Biochemist: The target is a beta-lactamase-inhibitor-like PepSY-like domain-containing protein from Chitinophagaceae.

Target sequence: MKKFIFILSSLLLSFSLFARDPDENLIKVFSSSFPKAEQVHWYEMPKAWVVNFVADGIRSRVVYLKDGKATEFTRYYFEQSLPFVIRSKVKEAYPNKNIFGVTEVSILMETGASQLEYHIKLEDVKSWLTVKSDTDGNLTIEEKYKKVQ

Starting minibinder: EEKELTAEEAIKYWFKEDFGVDIDESPDDKESLEALLDQFEFFAFPGDDDPSPFFEAFAAASRIYRELKELLESL

The predicted pose of the binder on its target:
């Protein structure tokens, strides 16, 4: 589904997500990629492993297929960590809204290529807005909702 | 045609979009509920130094977290 650019969403599980350690090979693959990761927690899904961790103060998540291939890398942060070009474009387009959350997603393809997207949550007194950005700051509205008091 | 959401509905919607988990279908076994709480805490409470950009949503997130924690303690 196009709306599930977050591969994790296509792996949706309500009740089968279990905190569990994977085999040593996957742990070594992860440790080589993220040698300074802290607060590491693993979760097993039917077709994937998910690891949550903190790297350089940024809450991060990787999805590994059962064969050990990483397919998605996500970082969660706030406005102050948003790249300057993107932050500037957002402030220009929405000067009266506040950025209250950023989800940075790297989709890792079998070719070795990656596709980087920024999902930016904005609000004002009347509305919630989610905007997607590429690395150049080209913005697309994803979702808009009115607030209900 | 624009959707209207409460803060609680918005938080649950964003959590499902980001983590692929539906809080309204909370598990009733201890281990699964612990995993859910960990993921929700990871999502909703990003750090000590941020005064919370979720000003309206923070109260909603705190209420959701408290309800899940109370459910866990009842098991």
């Amino acid at each position: 589904m196009k709306k599930f650019i977050f591969i994790l969403s296509s792996l949706l599980l309500s009740f089968s997500l279990f905190a569990r350690d994977p085999d040593e090979n996957l742990i070594k693959v992860f440790s080589s990629s993220f040698p300074k990761a802290e607060q590491v927690h693993w979760y097993e899904m039917p077709k994937a492993w998910v690891v949550n961790f903190v790297a350089d103060g940024i809450r991060s998540r990787v999805v590994y297929l059962k064969d050990g291939k990483a397919t998605e890398f996500t970082r969660y942060y706030f406005e102050q960590s948003l790249p300057f070009v993107i932050r500037s474009k957002v402030k220009e387009a929405y000067p009266n809204k506040n950025i209250f959350g950023v989800t940075e997603v790297s989709i890792l393809m079998e070719t070795g290529a990656s596709q980087l997207e920024y999902h930016i949550k904005l609000e004002d007194v009347k509305s919630w807005l989610t905007v997607k950005s590429d690395t150049d700051g080209n913005l697309t509205i994803e979702e808009k909702y009115k607030k209900v008091q | 045609e624009e959707k209207e959401l409460t803060a609680e509905e918005a938080i649950k919607y964003w959590f499902k979009e980001d983590f692929g988990v539906d809080i309204d279908e909370s598990p009733d076994d201890k281990e699964s509920l612990e995993a859910l709480l960990d993921q929700f805490e990871f999502f909703a409470f990003p750090g000590d130094d941020d005064p919370s950009p979720f000003f309206e949503a923070f109260a909603a997130a705190s209420r959701i977290y408290r309800e899940l924690k109370e459910l866990l303690e009842s098991l």

Structural biologist: Every structure and binding effect here is computed, and none is measured.

Biochemist: Would a binder carrying Glu25Phe hold the target more weakly than the starting design, or more strongly?

Structural biologist: Much more weakly, by prediction. Glu25 sits in a loop and has no lasting contact with the target, yet with phenylalanine there the binder cannot be placed reliably. The contacts offer no explanation.

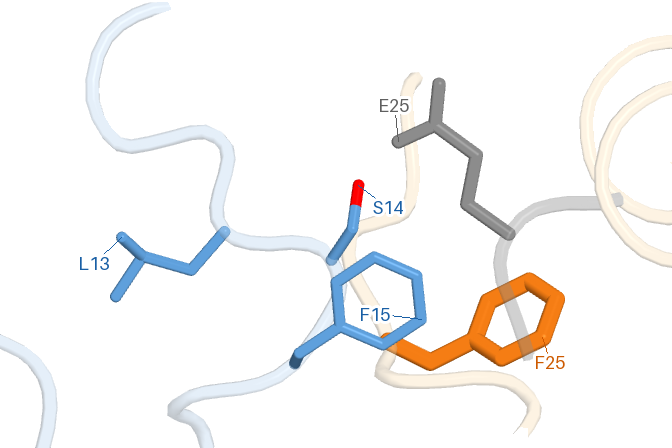
Glu25Phe laid onto the earlier pose, with the old side chain gray, the new one orange and target Leu13, Ser14 and Phe15 blue. Dashes in these pictures mark polar contacts in a single prediction; the text goes by what most predictions agree on, which may be fewer bonds.

Biochemist: Characterise the effect of Phe55Leu, in the third helix.

Structural biologist: Neutral: predicted binding is essentially unaltered. Phenylalanine only grazes target Glu123, whereas leucine rests against Asn98, Phe100 and Glu123. Binder Glu41, however, loses a backbone hydrogen bond to target Arg59, so gains and losses may cancel.

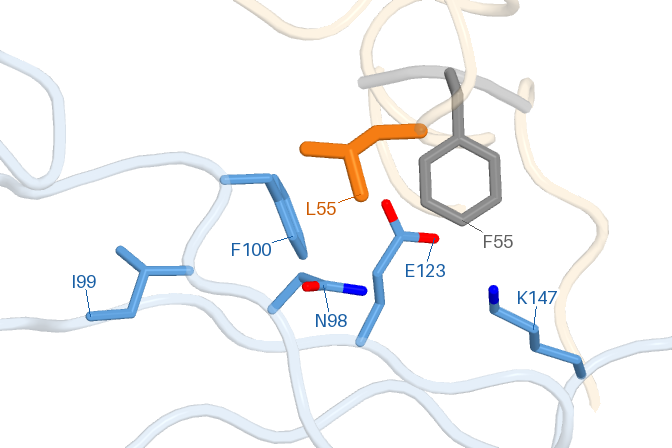
Phe55Leu with target Asn98, Phe100 and Glu123.

Biochemist: Give a verdict on Phe19Lys, in the first helix: tighter, looser or the same?

Structural biologist: About the same, as modelled. The ring lies against target Arg61 and Tyr76. Lysine hydrogen-bonds to Tyr76 but brings a positive charge near Arg61, plausibly an even trade. The starting design remains the running best.

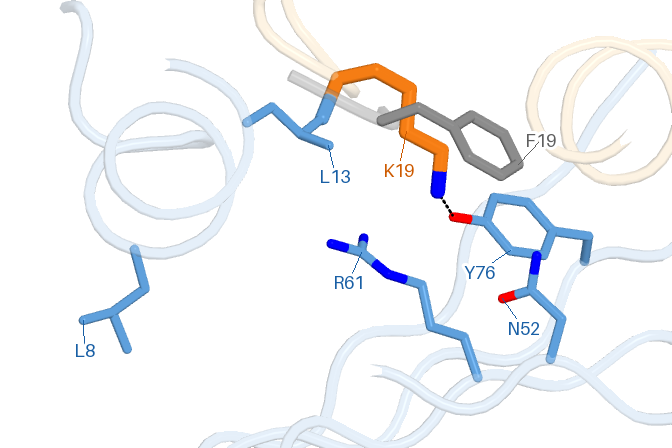
Phe19Lys with target Arg61 and Tyr76.

Biochemist: Can Ala10Tyr, in the same helix, out-bind the running best?

Structural biologist: Yes, it is predicted to, and the mutation is kept. Alanine touches only target Trp128, while tyrosine reaches Phe100, Trp128 and Tyr145. A large ring probably fills this aromatic patch as a methyl group cannot. The binder also shifts, bringing its Phe42 against target Val54 and its Phe43 against Asn52.

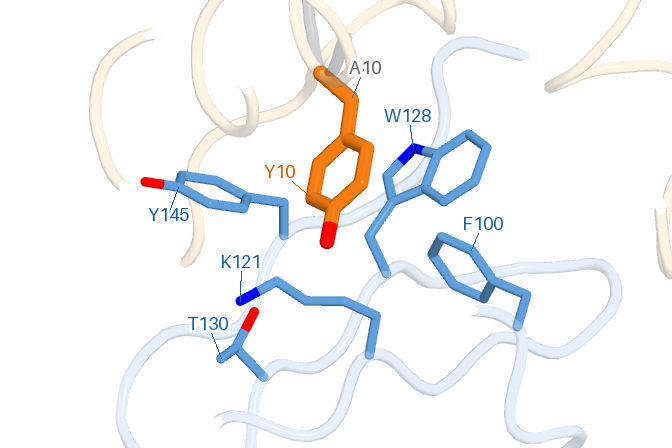
Ala10Tyr with target Phe100, Trp128 and Tyr145.

Biochemist: Would Phe43Arg, in the second helix, bind more weakly or more strongly?

Structural biologist: More weakly, the predictions suggest. Phe43 nestles against target Asn52, Arg61 and Tyr76. Arginine keeps Tyr76 and hydrogen-bonds to Thr103, but its charge lands near Lys121. The pose moves, and binder Asp18 loses its salt bridge to that lysine. Lost ring packing and repulsion may both contribute.

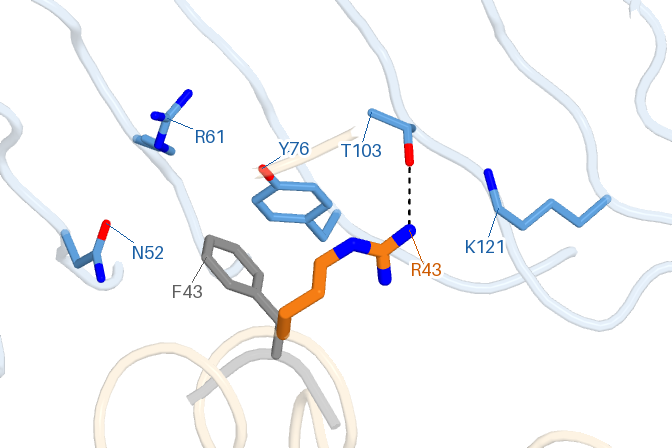
Phe43Arg with target Asn52, Arg61, Tyr76, Thr103 and Lys121.

Biochemist: What effect does Phe43Asn have?

Structural biologist: Strongly unfavourable: computed binding suffers badly. The small, polar asparagine merely brushes target Arg59 and Tyr76. Since an uncharged replacement also costs binding, I infer that the ring's broad, nonpolar surface matters in itself.

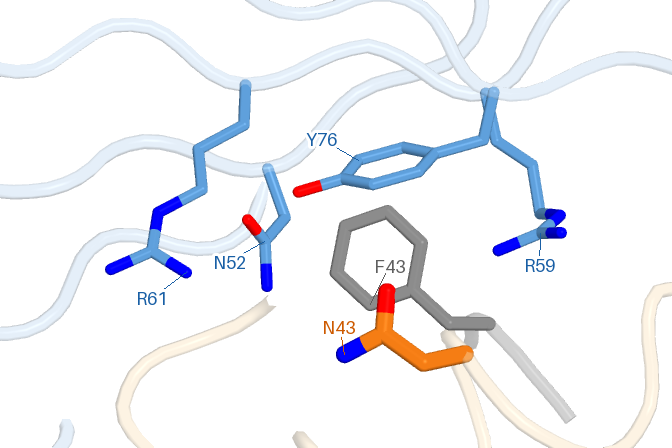
Phe43Asn with target Asn52, Arg59, Arg61 and Tyr76.

Biochemist: Your verdict on Glu17Asn, in the first helix?

Structural biologist: Tighter in the prediction, so it joins Tyr10 in the running best. Glutamate has no persistent partner, and asparagine just skims target Ser9, while binder Phe55 gains packing against target Phe100. Shedding an unpaired charge might help, but these contacts do not settle the reason.

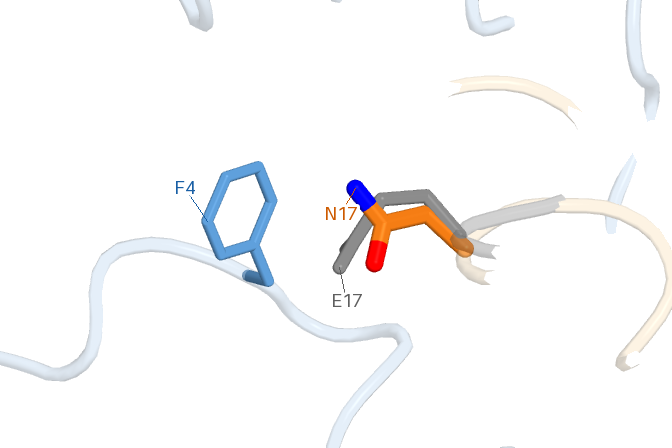
Glu17Asn with target Phe4.

Biochemist: Can Ser52Gln beat the running best?

Structural biologist: No, the computed result is a tie. Neither side chain at this loop position engages the target steadily. A backbone hydrogen bond to target Arg59 passes from binder Pro46 to Phe43, leaving the interface much as it was.

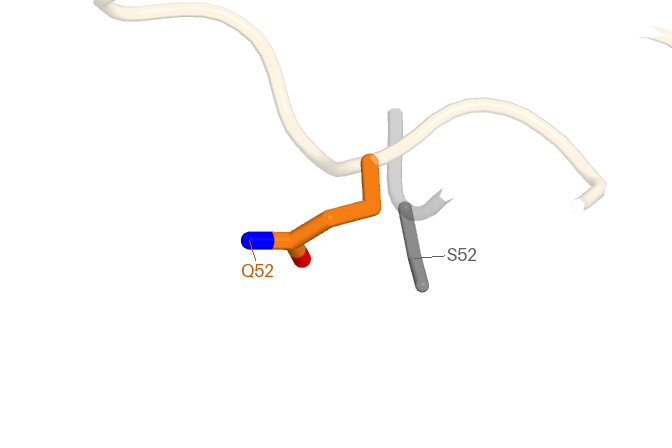
Ser52Gln, with no target residue close enough to draw.

Biochemist: Is Ala35Val, in the second helix, weaker or stronger?

Structural biologist: Probably neither; the two are predicted to be roughly equal. Alanine fits against target Leu17, Phe18 and Tyr43, and valine retains only Tyr43. The extra nonpolar bulk appears to buy nothing here, so alanine stays.

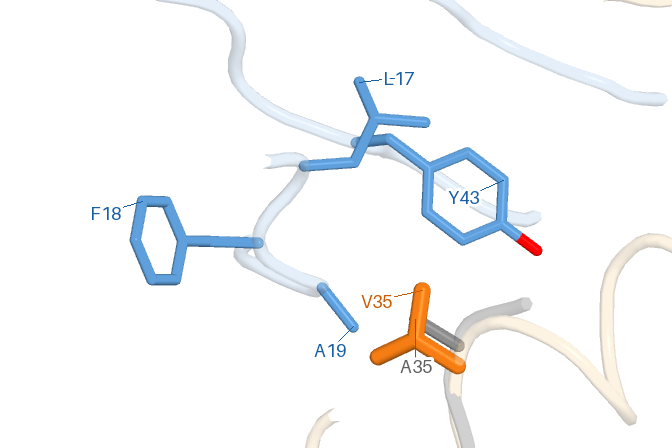
Ala35Val with target Leu17, Phe18 and Tyr43.

Biochemist: How would you characterise Leu5Gln, in the N-terminal loop?

Structural biologist: Unfavourable: modelled binding drops. Both residues lie against target Tyr145 and form backbone hydrogen bonds with Lys146 and Val148. A polar amide may suit the tyrosine's ring less well than leucine does. Binder Glu56 also loses its salt bridge to target Lys147, so the cause need not be local.

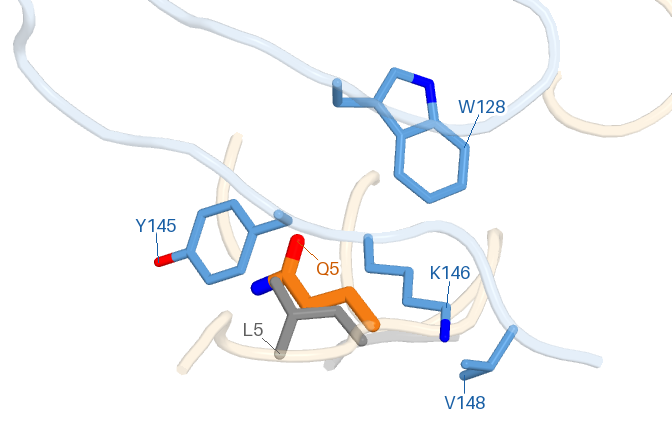
Leu5Gln with target Tyr145, Lys146 and Val148.

Biochemist: Tighter, looser or the same for Phe19Asp?

Structural biologist: Looser, as computed. Aspartate forms a salt bridge with target Arg61 but gives up phenylalanine's contact with Tyr76, and binder Trp14 loses Tyr76 too. Lysine, tolerated here in the starting design, still reaches that tyrosine. Engaging Tyr76 may therefore matter more than matching the arginine's charge.

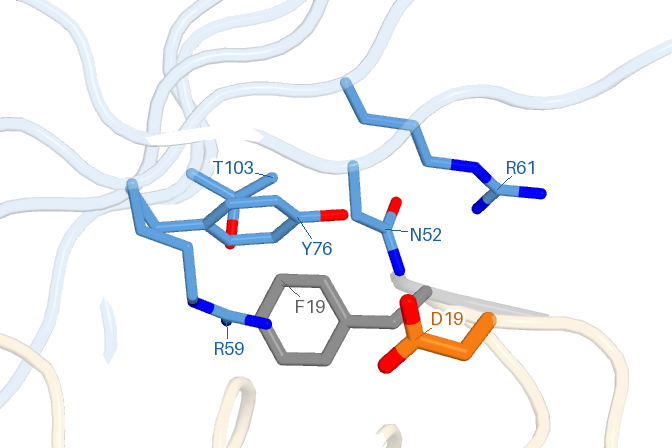
Phe19Asp with target Arg61 and Tyr76.

Biochemist: Can Ala35Asp out-bind the running best?

Structural biologist: No, they are predicted to tie. Aspartate keeps target Tyr43 and pairs with Arg20, but leaves Leu17 and Phe18. The new salt bridge perhaps only repays the lost nonpolar contact.

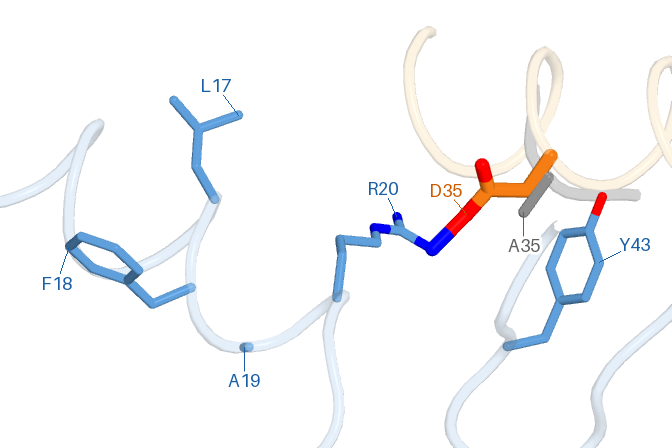
Ala35Asp with target Leu17, Phe18, Arg20 and Tyr43.

Biochemist: Would Asp49Lys weaken binding or strengthen it?

Structural biologist: Weaken it, according to the prediction. This loop aspartate rests against target Phe78, whereas lysine finds no stable partner. Binder Trp14 and Phe43 also lose packing against target Tyr76 and Arg61, respectively. A positive charge may be unwelcome on a face that already carries Arg59 and Arg61.

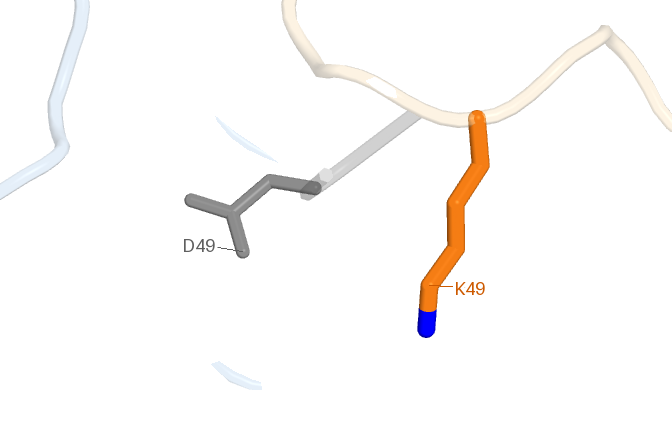
Asp49Lys, with the old binder laid onto the new pose and no target residue close enough to draw.

Biochemist: Characterise Ala57Arg, in the third helix.

Structural biologist: Favourable: predicted binding improves, and the mutation is carried forward. Alanine scarcely reaches target Phe100 and Trp128. Arginine lies against Phe100 and makes a salt bridge with Glu123. Its long stem and charged tip seem well matched to an aromatic ring beside an acid.

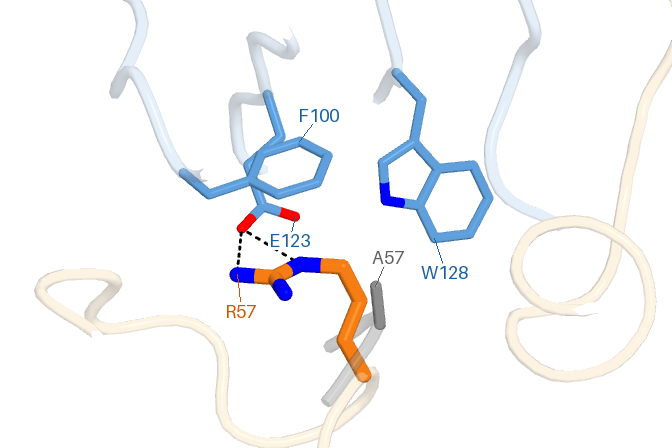
Ala57Arg with target Phe100, Glu123 and Trp128.

Biochemist: And the verdict on Phe54Pro, in the loop just before that helix?

Structural biologist: Predicted to be tighter, so the running best takes it on. Phenylalanine contacts target Glu123, Asp124 and Val125, while proline hardly touches Glu123, so direct contact does not explain the gain. Proline restricts the backbone and might steady the loop. Elsewhere, binder Glu31 and Ala35 gain packing against target Phe18 and Leu17, respectively.

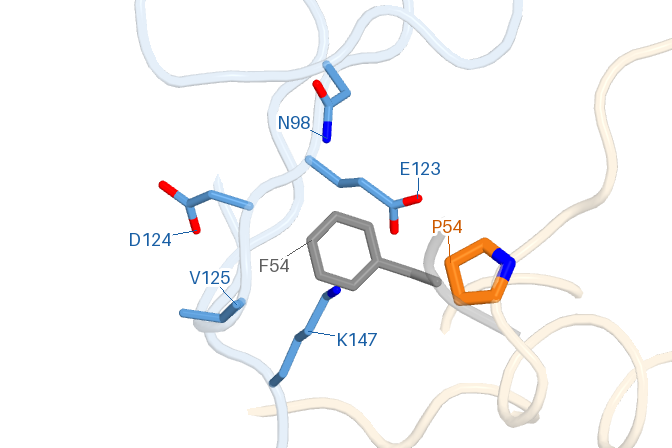
Phe54Pro with target Glu123, Asp124 and Val125.

Biochemist: With Arg57 and Pro54 in place, can Ala35Val out-bind the running best?

Structural biologist: No, this candidate is predicted to fall far short. Valine keeps alanine's contacts with target Leu17, Phe18 and Tyr43 and adds Ala19. Yet binder Trp14 loses target Tyr76, and binder Asp18 loses its salt bridge to Lys121. The same mutation is neutral in the earlier design, so perhaps this version has less room to absorb a branched side chain.

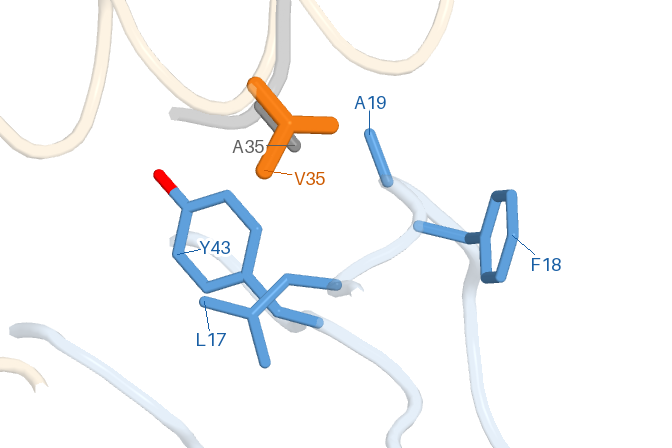
Ala35Val with target Leu17, Phe18, Ala19 and Tyr43.

Biochemist: Would Val21Thr bind more weakly or more strongly?

Structural biologist: Far more weakly, as modelled. In the loop after the first helix, valine lightly touches target Leu13, and threonine grazes Leu13 and Leu17. Binder Phe42 loses target Phe53 and Val54, and binder Trp14 loses Tyr76. Swapping a methyl for a hydroxyl might unsettle the binder's own packing, but the slight local change does not account for so large a drop.

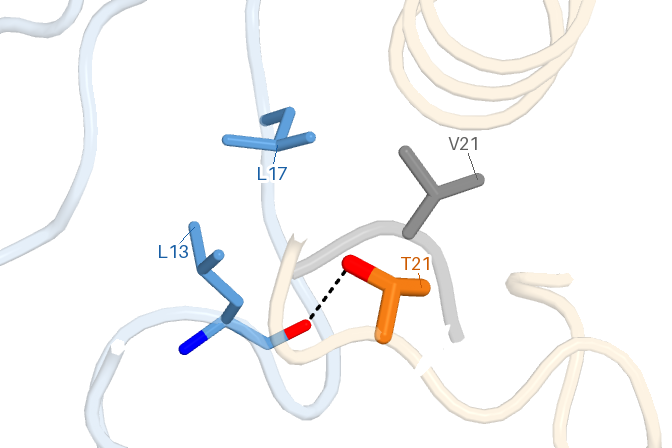
Val21Thr with target Leu13 and Leu17.

Biochemist: Which design comes out best overall?

Structural biologist: The one combining Ala10Tyr, Glu17Asn, Phe54Pro and Ala57Arg. It is predicted to bind far better than the start, with a confidently modelled interface.

Final sequence: EEKELTAEEYIKYWFKNDFGVDIDESPDDKESLEALLDQFEFFAFPGDDDPSPPFERFAAASRIYRELKELLESL

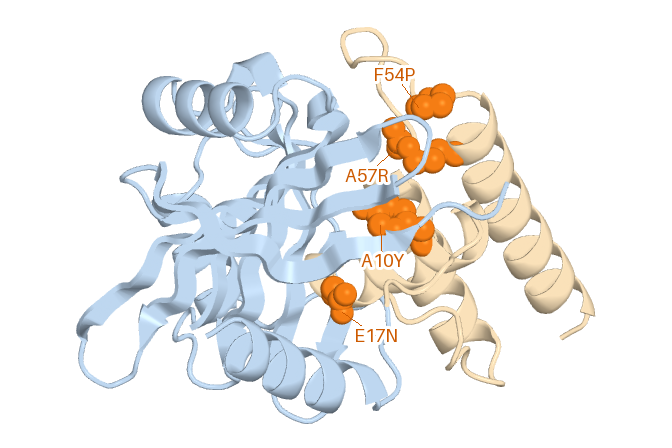
The final complex, with the target pale blue, the binder pale orange and the side chains that differ from the start as orange spheres.

Biochemist: What does this target want from a binder?

Structural biologist: The predictions favour aromatic side chains at the centre. Binder Tyr10 meets target Phe100, Trp128 and Tyr145, and binder Trp14 meets Tyr76, Phe100 and Lys121. Binder Phe42 and Phe43 cover the target's strands around Asn52 and Arg59, with Phe43 also reaching Arg61 and Tyr76. Binder position 19 seems to need a side chain that engages that same tyrosine.

Around this centre, the modelled interface pairs binder Arg57 with target Glu123, and binder Asp18 with target Lys121. The binder's N-terminal loop hydrogen-bonds to the backbone of target Lys146 and Val148, with leucine preferred over glutamine at position 5. Binder Asn17 ends up against target Phe6 and hydrogen-bonded to Glu143. The predictions also favour proline at binder position 54, valine at 21 and a small alanine at 35.

In the binder, they argue against arginine or asparagine at 43, aspartate at 19, lysine at 49, phenylalanine at 25, threonine at 21 and, in the final design, valine at 35. A new salt bridge looks most useful when it comes with added packing, as at 57, and offers no predicted gain when packing is given up for it, as at 19 and 35.